Scientist: The target is an anti-sigma factor antagonist from Cyanophyceae: MPPIATNSIVKVVRPSDSLNGNKINSFLKEVSEAISTETKAVLINLQDVIFMDSSGLGAIVSAFKTVCSVGVRFAICSINDQVKMLFELTGMDQVFDIFADQDEFVSKVLLS

The starting nanobody, numbered sequentially along its chain, is: QVQLQESGGGLVQPGGSLRLSCAASGSITSIDTVGWYRQAPGKQREPVAISFGSGITFYAEPVKGRFTISRDNAQNKVYLQMNSLKPEDTAVYYCWLYSSSTRSSSWGQGTQVTVSS

Folding the sequences together gives this model.
């Protein structure tokens, strides 16, 4: 299934291999720019993220607050085992809506 | 592929200390994440501590201030210093490694820690 078009209802943000340092600002800018009057959900696709540390977690939390503050749905998908452990240790697994992959998000959130 | 083996568990009185060690059969690189999980009888396995290659660490709330994770990449070892032990710390403790290069986890076989008077 091809990627969902990004300018109508769902905007997908897919950060690269490590969400740290100088990539945090561009990630947060992309999240902010994804929000429009038409946006119903922002999906953070972590498929390409190999490793996430405390700075990357902070970026995800900032994105969560930004998206939720304007009434838009925030979801995450495709986390690896390292990210999963970090979320579990910090309790973020109880805060975030997490899907196995983008296809699961589409089927459970958009098509149901 | 990477094999992990824990040691240092045992029986200890409340308030006591133990140091767990974990030996890896292969290299622990600077980009690998290491950690400890535990599983008490009848409960799900839960994370306890994580150490990034950078030296940054995180701890589960019940163990903050009492447990310290450390790593020695040169010797391929991970440690968990457990102080001020309580009966609720009784569990099998598992060493865990996430390899960024293979995007996969490795688990130790576990070591029993029992805190009882």
């Amino acid at each position: 299934m091809p990627p969902i078009a990004t300018n109508s209802i769902v905007k997908v943000v897919r950060p690269s291999d490590s969400l740290n340092g100088n990539k945090i600002n561009s990630f947060l800018k992309e999240v902010s720019e994804a929000i429009s009057t038409e946006t119903k959900a922002v999906l953070i696709n972590l498929q390409d993220v190999i490793f996430m540390d405390s700075s990357g977690l902070g970026a995800i939390v900032s994105a969560f607050k930004t998206v939720c503050s304007v009434g838009v749905r925030f979801a995450i998908c495709s986390i690896n085992d390292q990210v999963k452990m970090l979320f579990e240790l910090t309790g973020m697994d109880q805060v975030f809506d997490i899907f196995a992959d983008q296809d699961e998000f589409v089927s459970k959130v958009l098509l149901s | 592929q990477v094999q992990l083996q824990e040691s240092g568990g045992g029986l200890v009185q409340p308030g006591g200390s133990l140091r767990l060690s974990c030996a890896a059969s292969g290299s622990i690189t600077s980009i690998d994440t290491v950690g400890w999980y535990r599983q008490a009888p009848g409960k799900q396995r839960e994370p306890v501590a994580i150490s990034f290659g950078s030296g940054i660490t995180f701890y589960a709330e019940p163990v903050k201030g009492r447990f310290t994770i450390s790593r020695d990449n040169a010797q391929n070892k991970v440690y968990l210093q457990m102080n001020s032990l309580k009966p609720e710390d009784t569990a099998v403790y598992y060493c865990w490694l996430y390899s960024s290069s293979t995007r996969s986890s490795s688990w130790g076989q576990g070591t029993q820690v029992t805190v009882s008077s």

Colleague: All structures and outcomes here are computed predictions, and none has been confirmed by experiment.

Scientist: The first step changes the binder's Gly35 to Phe and Arg103 to Asn. Gly35 in CDR1 grazes the target's Met85, and Arg103 in CDR3 rests against target Ile50. What happens?

Colleague: The variant ranks lower, so the start remains the working design. No reliable binding pose emerges. A phenyl ring may not fit where glycine sat, though losing the arginine could also matter.

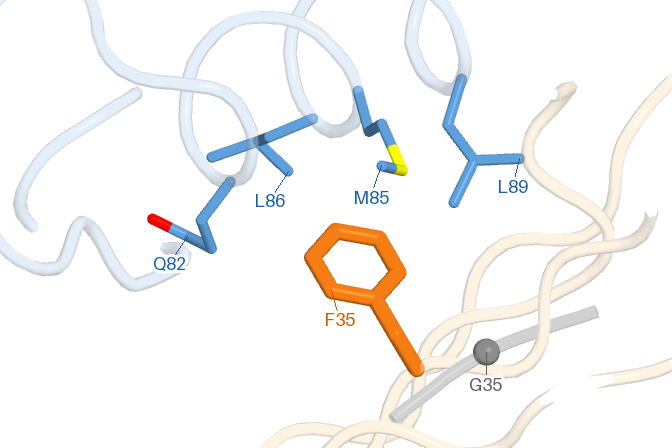
Binder Gly35 to Phe near target Gln82, Met85, Leu86 and Leu89, with old side chains gray, new ones orange and target residues blue. Here and below, any dashes link polar atoms that lie close in one sampled model; a bond that most other predictions lack is treated as absent in the text.

Scientist: What about Ile56 to Ser in CDR2, with Ser100 to Gln in CDR3? Ile56 brushes target Ser54, while Ser100 just reaches target Ile50 and Phe51.

Colleague: That pair is predicted to improve binding and becomes the working design. Ser56 has no lasting contact, but Gln100 packs against target Ile50 and Phe51, and binder Ser105 now packs against target Asp81. Glutamine's longer reach plausibly contributes.

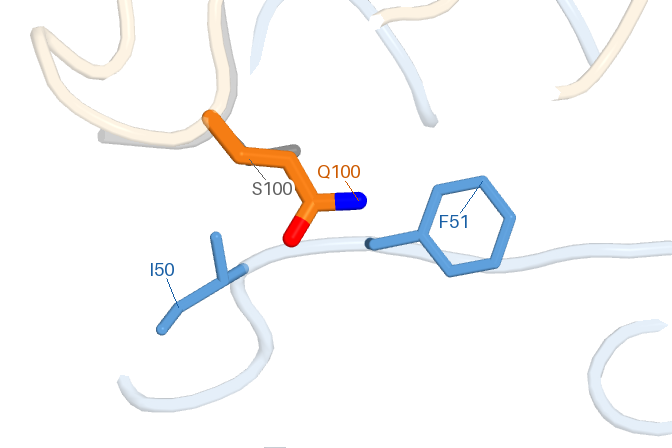
Binder Ser100 to Gln beside target Ile50 and Phe51.

Scientist: Next, Thr33 to Ser in CDR1 and Phe58 to Val in CDR2. Thr33 leans on target Gln82, and Phe58 on target Ser54, Leu86 and Leu89.

Colleague: This ranks higher, and both are kept. Ser33 only skims target Phe51 and Gln82, while Val58 retains the two leucines. Smaller side chains may let the surfaces settle together, though neither substitution is tested alone.

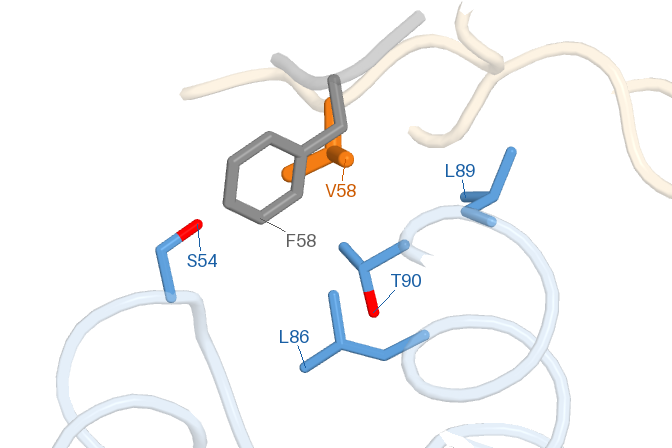
Binder Phe58 to Val with target Ser54, Leu86, Leu89 and Thr90.

Scientist: Suppose we revert Val58 to Phe and Gln100 to Ser. The valine lies on target Leu86 and Leu89, the glutamine on target Ile50 and Phe51.

Colleague: That is expected to hurt badly, so neither is adopted. The nanobody shifts: Phe58 meets target Thr90 instead, and Ser100 hardly reaches target Ile50. Weakening both patches at once probably unsettles the pose.

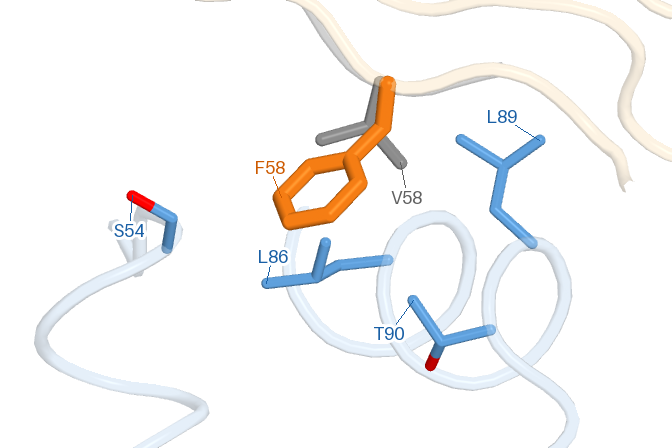
Binder Val58 to Phe with target Ser54, Leu86, Leu89 and Thr90.

Scientist: And Ile31 to Ser in CDR1, with Tyr59 to Gln in CDR2? Ile31 has no stable contact, and Tyr59 grazes target Leu89.

Colleague: These are expected to help, and they join the working design. Ser31 stays clear of the target, Gln59 still grazes Leu89, and binder Val58 loses its packing on target Leu86. The contacts don't explain the gain.

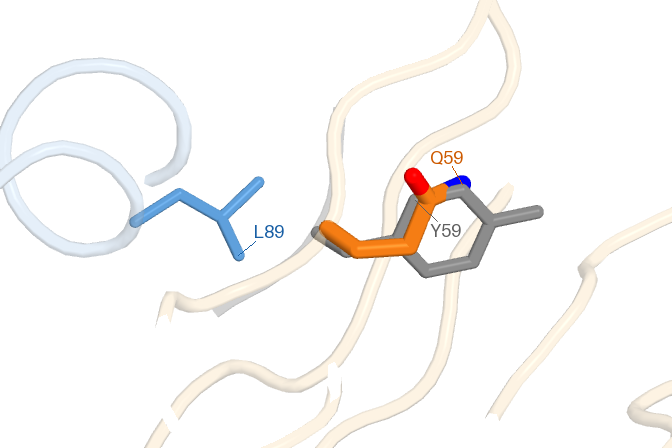
Binder Tyr59 to Gln next to target Leu89.

Scientist: Now Phe52 to His in CDR2 and Trp96 to Met in CDR3. Phe52 sits against target Phe51, Asp53 and Leu86, and Trp96 covers target Gln82 and Met85.

Colleague: The variant ranks far lower and is dropped. His52 keeps target Phe51 and hydrogen-bonds to Gln82, while Met96 holds only Met85. Binder Tyr37 gains a hydrogen bond to target Glu88, but binder Gln100 leaves target Phe51. The new polar bonds apparently cannot replace the packing of two large hydrophobic rings.

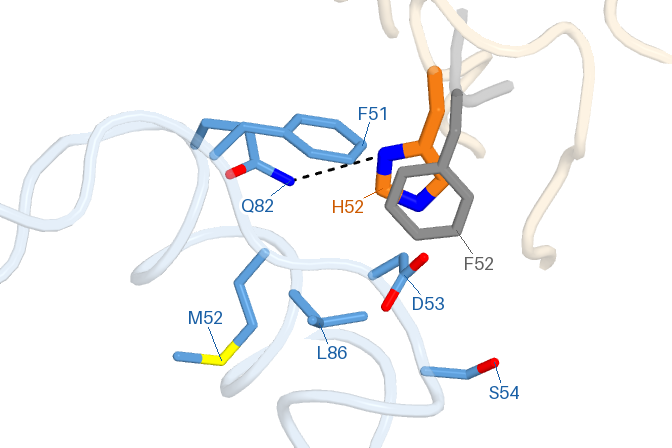
Binder Phe52 to His among target Phe51, Met52, Asp53, Ser54, Gln82 and Leu86.

Scientist: How about Thr57 to Ser in CDR2 and Tyr98 to Trp in CDR3? Thr57 makes no consistent contact. Tyr98 hydrogen-bonds to target Asn80 and packs along Asn80, Asp81 and Gln82.

Colleague: Together they are predicted to improve binding, and both carry forward. Ser57 stays off the target. Trp98 packs along the same three residues and hydrogen-bonds to the backbone of target Ile50. Its broader ring, with an NH to donate, is the likelier contributor.

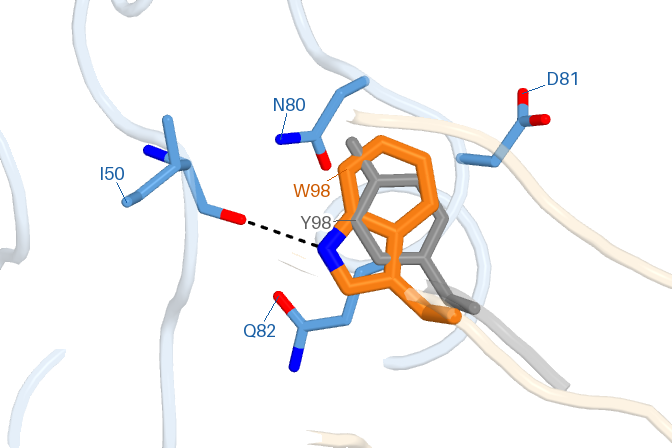
Binder Tyr98 to Trp with target Ile50, Asn80, Asp81 and Gln82.

Scientist: Take Phe52 to His again, now with Gln59 to Tyr. Phe52 contacts target Phe51, Asp53 and Leu86, and Gln59 brushes target Leu89.

Colleague: It ranks lower, leaving the working design unchanged. His52 keeps target Phe51 and Asp53 but loses Leu86, which binder Val58 picks up. Tyr59 still only brushes target Leu89. A smaller, polar ring is probably a poorer partner for that leucine.

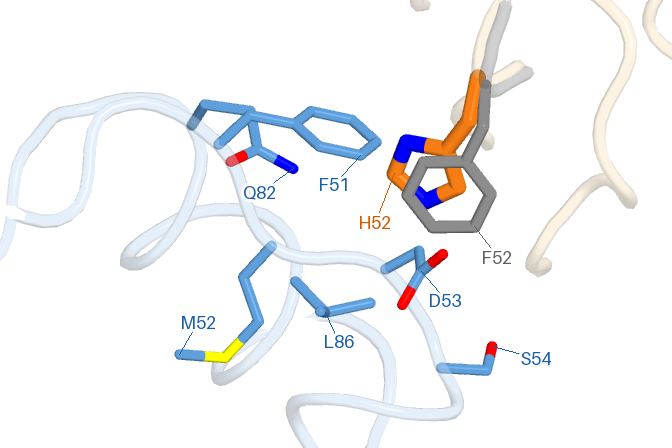
Binder Phe52 to His near target Phe51, Asp53, Gln82 and Leu86.

Scientist: What of Phe52 to Thr with Arg103 to Ser? That replaces the ring on target Phe51, Asp53 and Leu86, and the long chain on target Ile50.

Colleague: The pair is predicted to impair binding and is set aside. Thr52 misses target Leu86, Ser103 makes no steady contact, and binder Gln100 loses target Phe51. Binder Ser54 gains packing on target Phe51 and a hydrogen bond to Asp53, seemingly too little compensation.

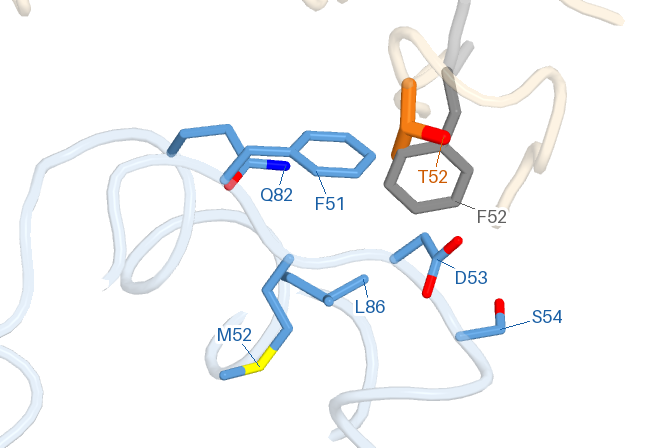
Binder Phe52 to Thr near target Phe51, Asp53, Gln82 and Leu86.

Scientist: Consider Trp98 to Thr and Gln100 to Asn. Trp98 spans target Asn80 through Gln82 and bonds to target Ile50's backbone. Gln100 lies on target Ile50 and Phe51.

Colleague: Expect that to hurt severely, and we keep neither. The prediction finds no dependable pose. Both replacements are shorter, so CDR3 may no longer bridge those parts of the target.

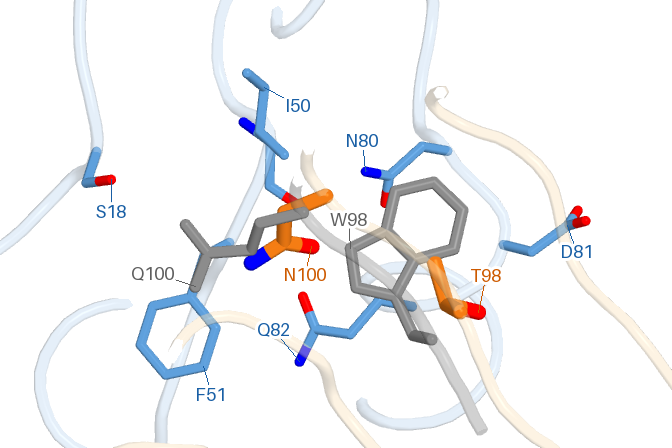
Binder Trp98 to Thr and Gln100 to Asn near target Ile50, Phe51, Asn80, Asp81 and Gln82.

Scientist: In CDR1, what about Ser33 to Lys and Gly35 to Tyr? Ser33 skims target Phe51 and Gln82, and Gly35 skims target Met85.

Colleague: This ranks much lower and is discarded. The complex has no convincing arrangement. As with Phe35 earlier, crowding is a reasonable guess: a light contact need not mean there is spare room.

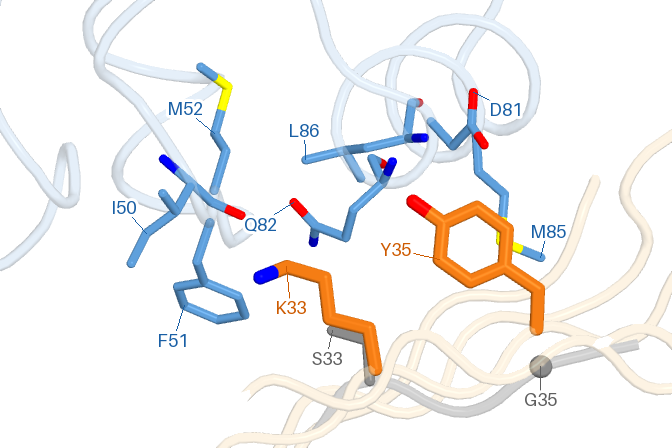
Binder Gly35 to Tyr and Ser33 to Lys, overlaid on the working design's pose, near target Phe51, Gln82, Met85 and Leu86.

Scientist: Then Phe52 to Leu, with Ser105 to Pro in CDR3? Phe52 touches target Phe51, Asp53 and Leu86, while Ser105 hydrogen-bonds to target Asp81.

Colleague: They are expected to hurt, so the working design stands. Leu52 loses target Leu86, and Pro105 only brushes target Asp81. Proline has no donor for that bond, and leucine, although hydrophobic, seems to lack phenylalanine's reach.

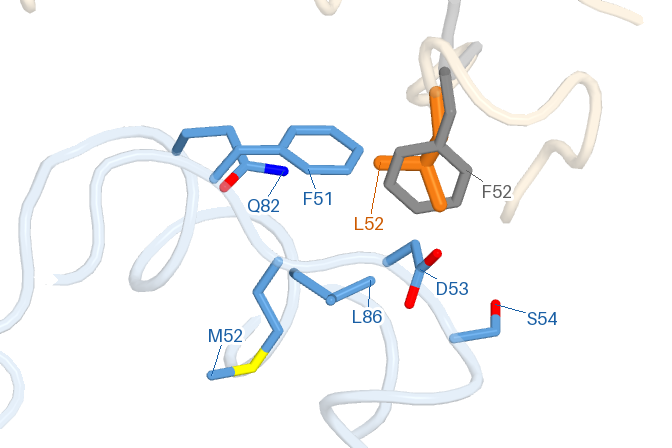
Binder Phe52 to Leu near target Phe51, Asp53, Gln82 and Leu86.

Scientist: Another step pairs Phe52 to Thr with Trp98 to Arg. One ring rests on target Phe51, Asp53 and Leu86, the other on target Asn80 through Gln82, bonding to target Ile50's backbone.

Colleague: Binding is predicted to be greatly impaired, and neither is retained. No trustworthy pose remains. Thr52 allowed one when Trp98 was present, which suggests that flexible, charged arginine cannot stand in for the flat indole, even near target Asp81.

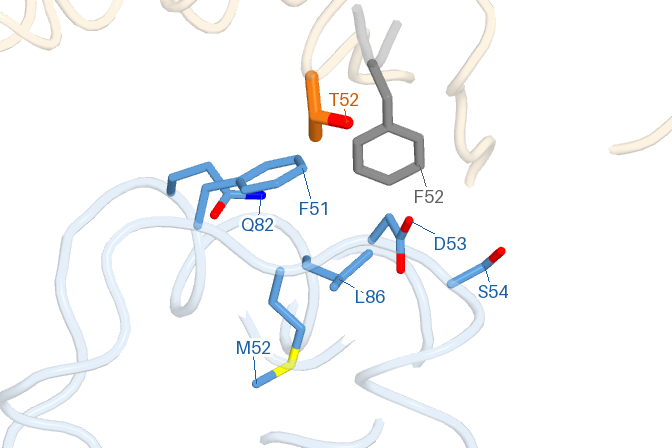
Binder Phe52 to Thr with target Phe51, Met52, Asp53, Ser54, Gln82 and Leu86.

Scientist: How do Ser33 to Gln and Ser105 to His fare? Ser33 lightly touches target Phe51 and Gln82, and Ser105 bonds to target Asp81.

Colleague: They rank far below the working design, which stays. The nanobody cannot be placed with confidence. Either larger side chain might crowd the interface, and histidine may not reproduce serine's hydrogen bond.

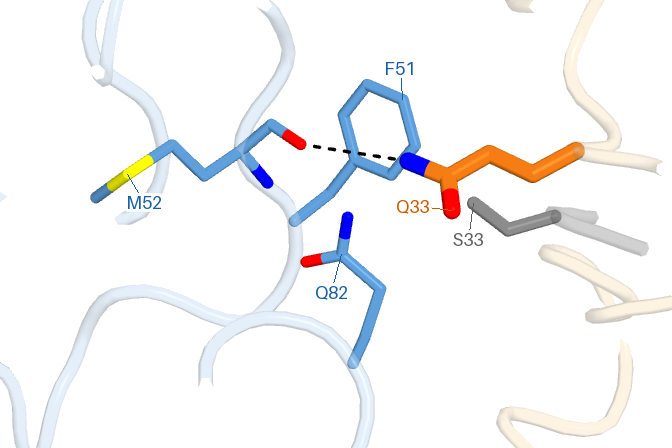
Binder Ser33 to Gln beside target Phe51, Met52 and Gln82.

Scientist: And Ser33 to Arg with Arg103 to Tyr? The serine grazes target Phe51 and Gln82, and the arginine lies against target Ile50.

Colleague: That is expected to hurt a great deal and is not taken up. Again there is no reliable pose. Lys, Gln and Arg at position 33 all share this result, suggesting limited space, although each comes with a second substitution.

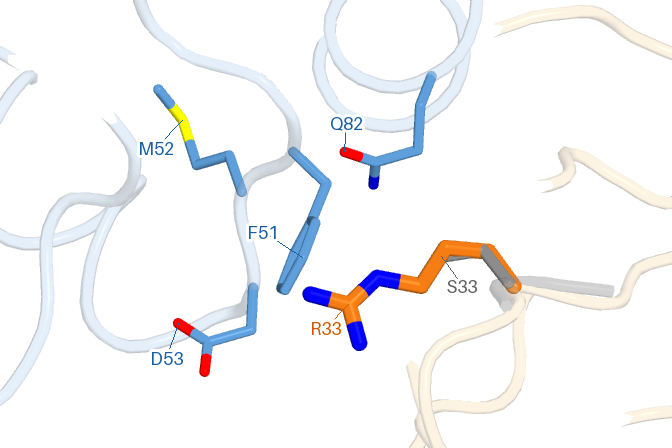
Binder Ser33 to Arg beside target Phe51, Met52, Asp53 and Gln82.

Scientist: What about Gln59 to Tyr with Ser104 to Thr in CDR3? Gln59 brushes target Leu89, and Ser104 has no persistent contact.

Colleague: The ranking is about the same, and the working design is kept. Tyr59 brushes target Leu89, Thr104 stays clear, and binder Val58 regains target Leu86. Position 59 looks tolerant, which points to His52 as the likely cost when it accompanied Tyr59.

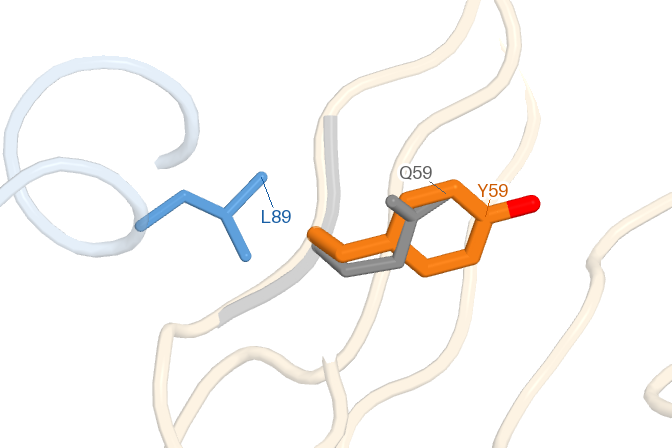
Binder Gln59 to Tyr next to target Leu89.

Scientist: Which design is best overall?

Colleague: The one carrying Ile31 to Ser, Thr33 to Ser, Ile56 to Ser, Thr57 to Ser, Phe58 to Val, Tyr59 to Gln, Tyr98 to Trp and Ser100 to Gln. It ranks far higher than the start, with a confidently predicted interface: QVQLQESGGGLVQPGGSLRLSCAASGSITSSDSVGWYRQAPGKQREPVAISFGSGSSVQAEPVKGRFTISRDNAQNKVYLQMNSLKPEDTAVYYCWLWSQSTRSSSWGQGTQVTVSS

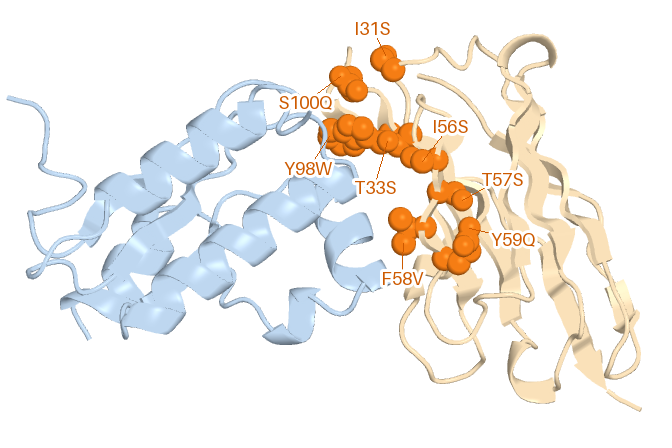
The final complex, with the target pale blue, the binder pale orange and side chains that differ from the start as orange spheres.

Scientist: So what does this target want from a binder?

Colleague: The predictions favor hydrophobic cover for the target's helical Met85, Leu86 and Leu89. The binder supplies it through framework Tyr37 and Pro47, plus its own Ile50, Phe52, Val58 and Trp96. Phenylalanine appears to suit position 52, reaching both target Phe51 and Leu86.

In CDR3, they favor tryptophan at 98, lying along target Asn80 through Gln82 and bonding to target Ile50's backbone. They also favor long side chains, Gln100 and Arg103, against target Ile50, and a small hydrogen-bond donor, Ser105, for target Asp81.

They argue against long side chains at binder position 33, rings at 35, and giving up the aromatics at 52, 96 or 98. Because every substitution comes paired, each single-position preference remains an inference.